# Designing a nanobody against a bacterial short-chain dehydrogenase/reductase

The target is a bacterial short-chain dehydrogenase/reductase (SDR): MGPFTDDLLQNKVVLITGGATGLGRAMGEKFAQLGAKLAICGRREEVLQQTADELRQLGCEVWHQTCDVRDPAQITALVDAAELHYGGIDVLVNNAAGNFISPTERLSPRAVDAVLNIVLHGTFYTTLEVGKRWIEQGKNGTMLNIVTTYASTGSGYVVPSAAAKAGVLALTRSLAVEWASYGIRQVAIAPGPFPTEGAWSRLSPTPELEQKMIDRTPPATRWRRGGIGQPGRLSHLGLCRLY

The starting nanobody, numbered sequentially along its chain rather than by an antibody scheme, is: EVQLLESGGGLVQAGDSLRLSCAASGRTDSLNFMGWFRQAPGKEREFVAAINLSADKTYYADSVKGRFTISRDNAKNTVYLQMNSLKPEDTAIYYCAARSRNNTNNVRTPNAYAYWGQGTQVTVSS

All structures and binding effects described here are computed, and none has been tested by experiment.

## The target's helix ends and adjoining loops

What happens when R108Y puts an aromatic ring in the binder's CDR3? The mutant is predicted to stabilize the complex relative to the starting design, and it becomes the incumbent. Arg108 forms a salt bridge with the target's Glu136 and a hydrogen bond to that residue's backbone. Tyr108 has neither and only grazes the target's Glu136 and Gln137, while the binder's Thr104 stops packing against target Asn140. These contacts do not explain the gain, but they suggest that this salt bridge is dispensable.

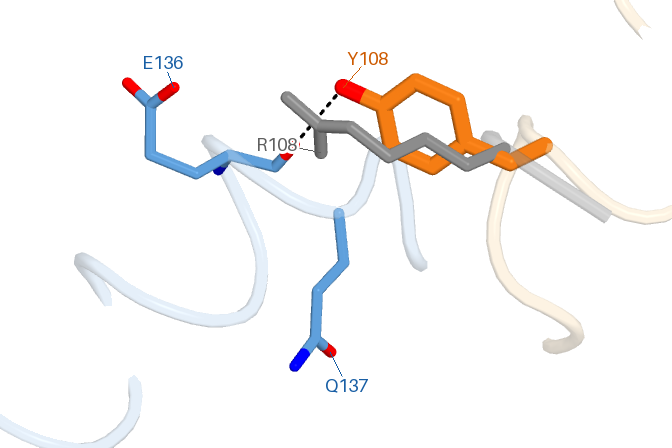
R108Y beside the target's Glu136 and Gln137, with the old side chain in gray, the new one in orange and target residues in blue. In every panel, a dashed line is a polar contact in that particular model; the text counts only contacts that most of the models share.

How does F33H, in CDR1, compare with the incumbent? It scores about level, so Phe33 stays. The phenyl ring rests against the target's Gly138, where the lack of a side chain leaves the backbone exposed. The smaller, more polar His33 makes only glancing contact there, and the binder's Arg99 loses its hydrogen bond to target Asn140. Neither loss appears to cost much.

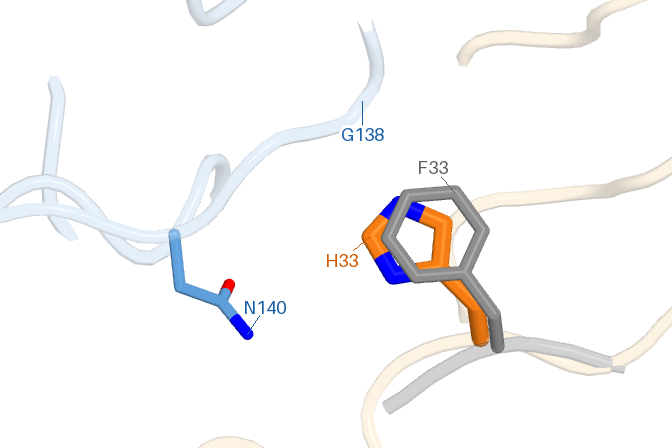
F33H with the target's Gly138 and Asn140.

What comes of N52R/V107A, which changes CDR2 and CDR3 together? This mutant is superior by the score, and both changes join Tyr108 in the new incumbent. Asn52 makes a hydrogen bond to the backbone of the target's Ser181. Arg52 instead bonds to the backbones of target Gly138 and Tyr182, bonds to Asn140 and packs against Tyr182. Its length and several hydrogen-bond donors suit it to spanning these two stretches of the target. Ala107 preserves what Val107 does, pairing backbone to backbone with target Gln137 and lying against Gly138.

Nearby contacts shift too. The binder's Ser54 picks up a bond to the backbone of target Ser181. Binder Thr104 gains packing and a backbone bond with target Asn140, while binder Asn32, Arg101 and Asn103 lose their bonds to it. The arginine's network is a plausible source of the gain, but the two changes arrive together and neither can be given the credit alone.

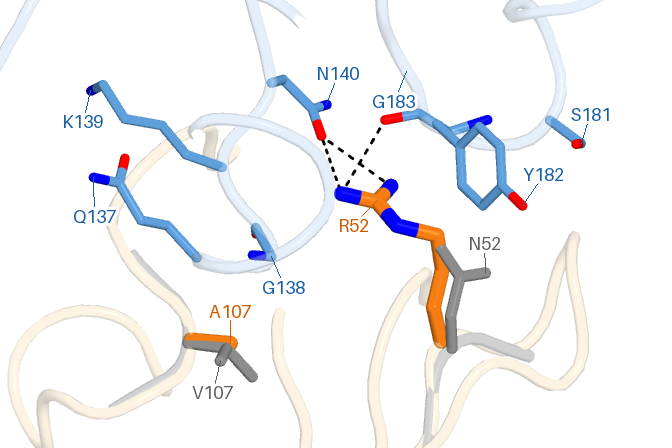
N52R/V107A, with the old binder laid onto the new pose, among target residues including Gln137, Gly138, Asn140, Ser181 and Tyr182.

How does the CDR2 change S54N fare? It is predicted to destabilize the complex, and the incumbent keeps Ser54. Serine both packs against the target's Ser181 and hydrogen-bonds to its backbone, whereas Asn54 retains only the packing. Asparagine can also donate hydrogen bonds, but its longer side chain probably puts the donor in a less useful place than serine's hydroxyl.

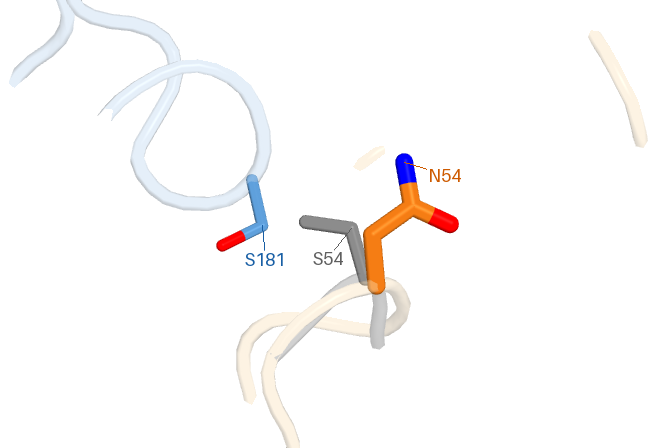
S54N next to the target's Ser181.

## CDR3 and the neighboring aromatic residues

What does removing a CDR3 side chain with N103G do? The score is essentially unchanged, and the change is not adopted. Asn103 lies at the fringe of contact with the target's Asn140, and Gly103 reaches that residue with a backbone hydrogen bond. The binder's Arg101 gains a similar bond, but its Thr104 gives up both its backbone bond and its packing with Asn140. The loop seems to trade one set of contacts for another of similar worth.

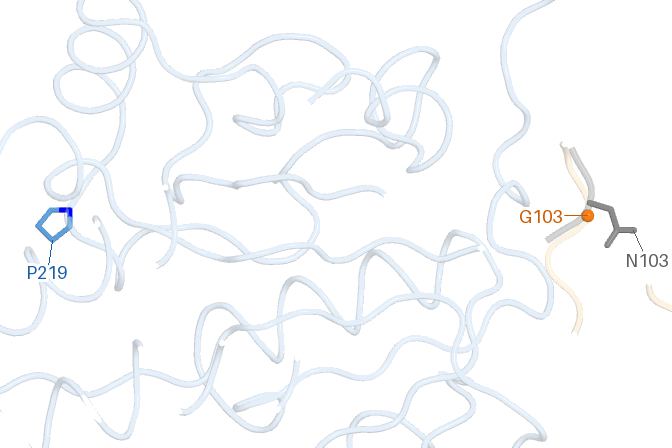
N103G shown with the target's Pro219.

What about N103V, a branched hydrophobic residue at the same position? This mutant scores below the incumbent, so Asn103 remains. As with glycine, the backbones of binder residues 103 and 101 bond to the target's Asn140, and the backbone bond from Thr104 to it disappears. Here the binder's Arg99 also loses its bond to Asn140, while its Asn106 gains packing on target Gln137. The Arg99 loss is an incomplete explanation, since F33H tolerates it. Valine's branching may restrict the loop in a way that asparagine and glycine do not.

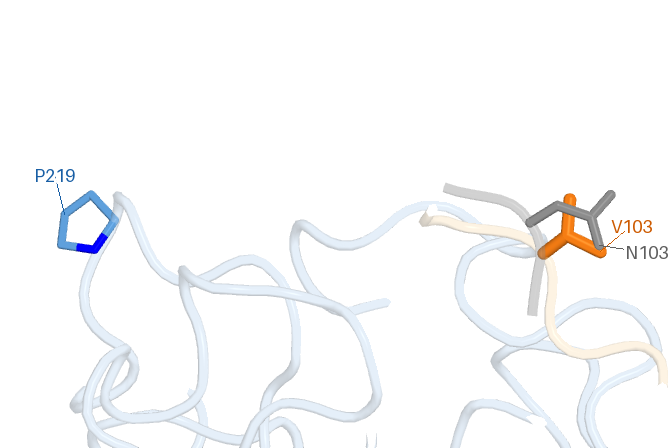
N103V shown with the target's Pro219.

Where does Y59F/N106D, in CDR2 and CDR3, stand? It falls far below the incumbent and is discarded. The model cannot place this mutant reliably, so only the old contacts offer clues. Tyr59 hydrogen-bonds to the backbone of the target's Ile135 and packs against Glu136 and Gly138, and phenylalanine lacks the hydroxyl for that bond. Asn106 just brushes target Gln137 and Lys139, and aspartate adds a negative charge there. Losing the hydroxyl is a reasonable suspect, but either change or both could be responsible.

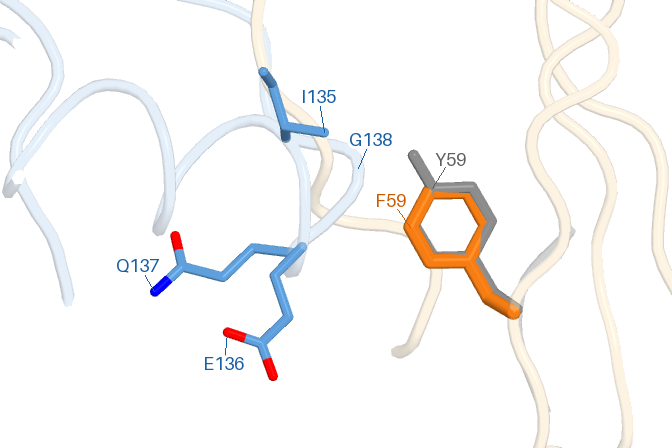
Y59F, with the mutant laid onto the earlier design's pose, beside the target's Ile135, Glu136, Gln137 and Gly138.

What is the effect of adding a hydroxyl to the CDR1 ring with F33Y? The mutant is predicted to destabilize the complex severely, and Phe33 is retained. Phenylalanine packs against the target's Gly138, but with tyrosine no dependable binding arrangement emerges. Since the smaller histidine is tolerated, the likely issue is room: the hydroxyl lengthens the side chain and may crowd its neighbors or become buried without a partner.

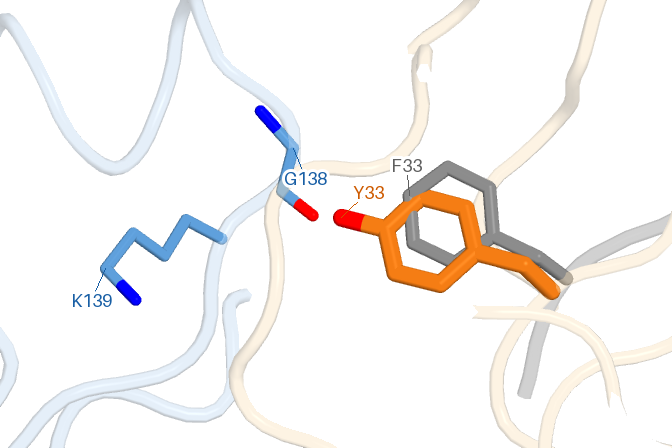
F33Y near the target's Gly138 and Lys139.

How does the score respond to N102D in CDR3? It hardly moves, and the incumbent is unchanged. Neither Asn102 nor Asp102 makes lasting contact with the target. The two are nearly the same shape, and the added charge apparently finds little to attract or repel it.

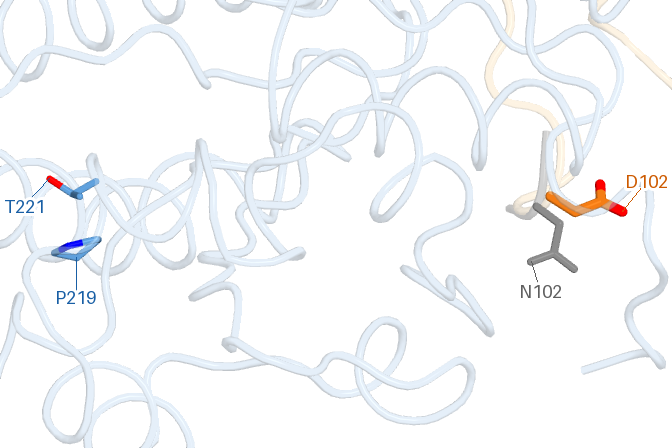
N102D with the target's Pro219 and Thr221.

What follows when Y108S shortens the side chain at CDR3 position 108? The mutant is inferior by the score, so Tyr108 stays. In the incumbent, the tyrosine now packs against the target's Gln137, whereas Ser108 has no persistent target contact. The binder gains a backbone bond from Arg101 to target Asn140 and packing from Asn106 on Gln137, but these do not compensate. With tyrosine favored over both arginine and serine, a broad ring seems to suit this spot more than a positive charge or a hydroxyl alone.

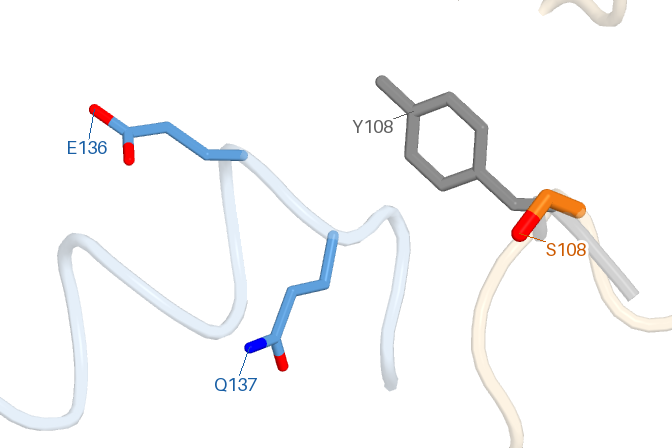
Y108S beside the target's Glu136 and Gln137.

And what of A107P, one residue earlier in CDR3? A large destabilization is predicted, and the incumbent keeps Ala107. Alanine shares a backbone-to-backbone hydrogen bond with the target's Gln137 and packs against Gly138, as valine does in the starting design. The proline mutant cannot be positioned with any certainty. Proline has no backbone NH to donate and constrains the chain's shape, so it probably disrupts a pairing that both other residues allow.

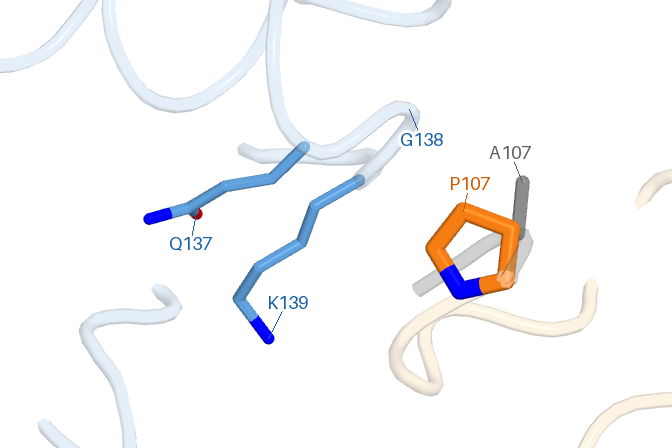
A107P alongside the target's Gln137, Gly138 and Lys139.

## Around the target's Asn140 and Tyr182

How does N32Y, in CDR1, measure up? It scores far below the incumbent and is not carried forward. Asn32 makes only slight contact with the target's Asn140, yet the tyrosine mutant has no reliable modeled position on the target. The ring may be too bulky for the space beside Asn140. A residue with little contact can still limit what fits in its place.

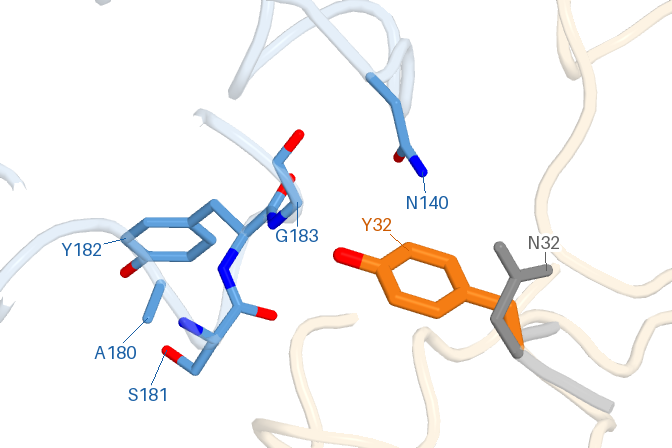
N32Y, with the mutant laid onto the earlier design's pose, near target residues including Asn140, Ser181 and Tyr182.

What does R52V do in CDR2? This mutant is greatly inferior by the score, and Arg52 is kept. The arginine bonds to the target's Asn140 and to the backbones of Gly138 and Tyr182, and it also packs against Tyr182. With valine, the placement of the binder becomes uncertain. Both arginine and the original asparagine make hydrogen bonds from this position, so a short, nonpolar side chain probably leaves the target's polar groups without a partner.

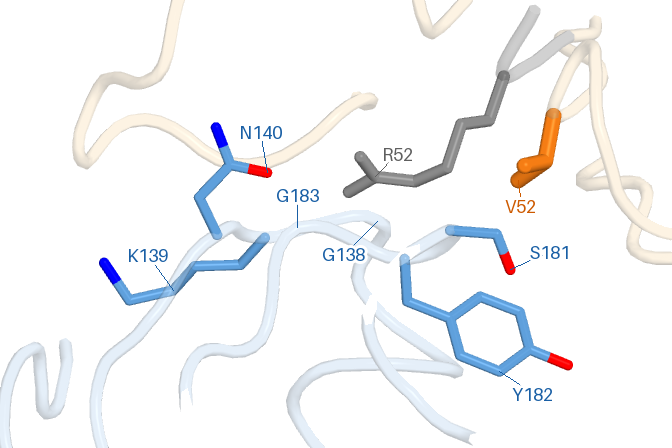
R52V among target residues including Gly138, Asn140, Ser181 and Tyr182.

How do the paired CDR2 changes R52K/K57G perform? Together they are predicted to destabilize the complex strongly, and neither is adopted. No trustworthy arrangement is found for the mutant. Lysine keeps the charge of Arg52 but lacks the flat, branched group that bonds to the target's Gly138, Asn140 and Tyr182 at once. Glycine removes the Lys57 side chain, which packs against target Ile135 and Tyr182. Either loss could matter, so this mutant does not settle whether lysine alone would serve at position 52.

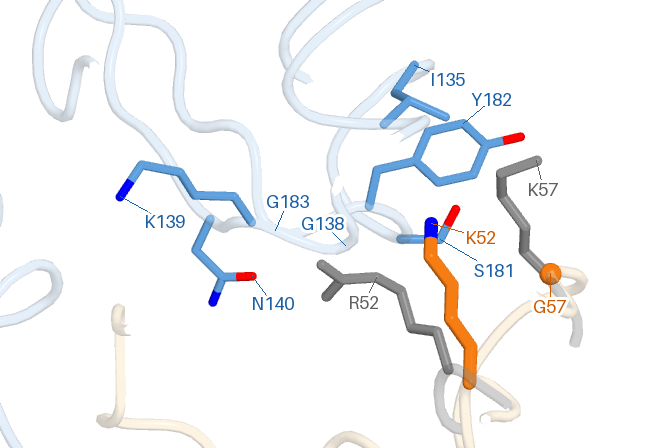
R52K/K57G, with the mutant laid onto the earlier design's pose, near target residues including Ile135, Gly138, Asn140 and Tyr182.

What results from placing an acidic residue in CDR1 with N32D? The mutant scores above the incumbent and replaces it. Where Asn32 only skims the target's Asn140, Asp32 forms a hydrogen bond with it. The backbones of binder Arg101 and Asn103 also bond to Asn140, while binder Thr104 loses its backbone bond and packing there. A similar CDR3 exchange brings no gain in N103G, which points toward the aspartate itself. Unlike tyrosine, it keeps asparagine's compact shape, and its carboxylate is a good acceptor for an amide donor.

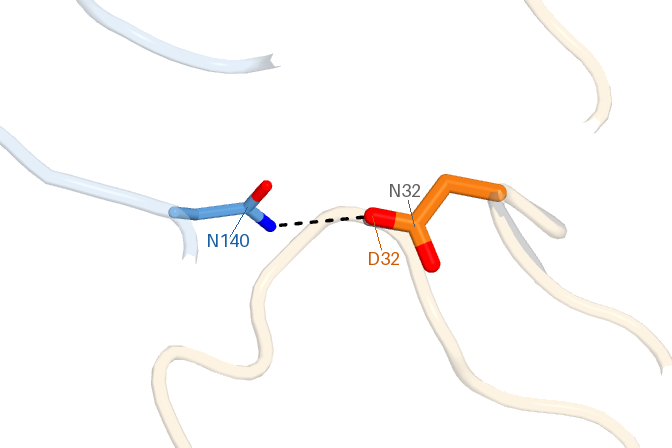
N32D, with the old binder laid onto the new pose, beside the target's Asn140.

What is the outcome of R52S/R99P, in CDR2 and CDR3? The mutant lands far below the incumbent, which keeps both arginines. Each of them hydrogen-bonds to the target's Asn140 and to the backbone of Gly138, and Arg52 also engages Tyr182. The model gives the mutant no convincing placement. Serine is probably too short to span these partners, while proline has no side-chain donor and may reshape the base of CDR3. The two effects cannot be separated here.

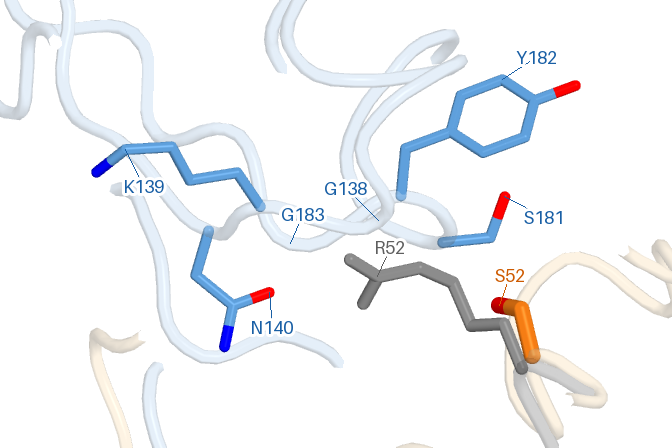
R52S, with the mutant laid onto the earlier design's pose, among target residues including Gly138, Asn140 and Tyr182.

## What this target asks of a binder

The best design overall carries N32D/N52R/V107A/R108Y. It scores far above the starting nanobody, and its interface is modeled with confidence.

Its sequence is: EVQLLESGGGLVQAGDSLRLSCAASGRTDSLDFMGWFRQAPGKEREFVAAIRLSADKTYYADSVKGRFTISRDNAKNTVYLQMNSLKPEDTAIYYCAARSRNNTNNAYTPNAYAYWGQGTQVTVSS

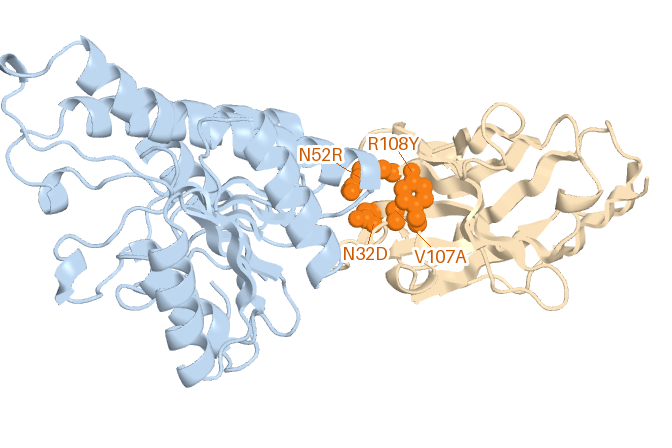
The whole final complex, with the target in pale blue, the binder in pale orange and the side chains that differ from the start as orange spheres.

The predictions favor a binder that supplies hydrogen-bond partners to the target's Ile135–Asn140 stretch and to Ser181 and Tyr182, often at the backbone. The binder's Arg52 links these two regions. Target Asn140 is a hub, bonding to binder Asp32, Arg52 and Arg99 and to the backbones of Arg101 and Asn103. Binder Thr104 extends the interface to target Lys12 and Lys139.

Around that network, the favored binder residues are a compact acceptor at 32, a short hydroxyl at 54, a ring no larger than phenylalanine at 33 and an aromatic side chain at 108. Position 107 appears to need a backbone free to pair with target Gln137. Tyr59, which bonds to target Ile135, and Lys57, which packs on Ile135 and Tyr182 and forms a salt bridge with Glu136, are worth keeping. The evidence for these two and for Arg99 rests on modeled contacts and paired changes.

The predictions leave room for histidine at binder position 33, aspartate at 102 and glycine at 103, though none offers an advantage. They argue against asparagine at 54, valine at 103 and serine at 108, and most strongly against tyrosine at 32 or 33, proline at 107 and a short nonpolar side chain in place of Arg52.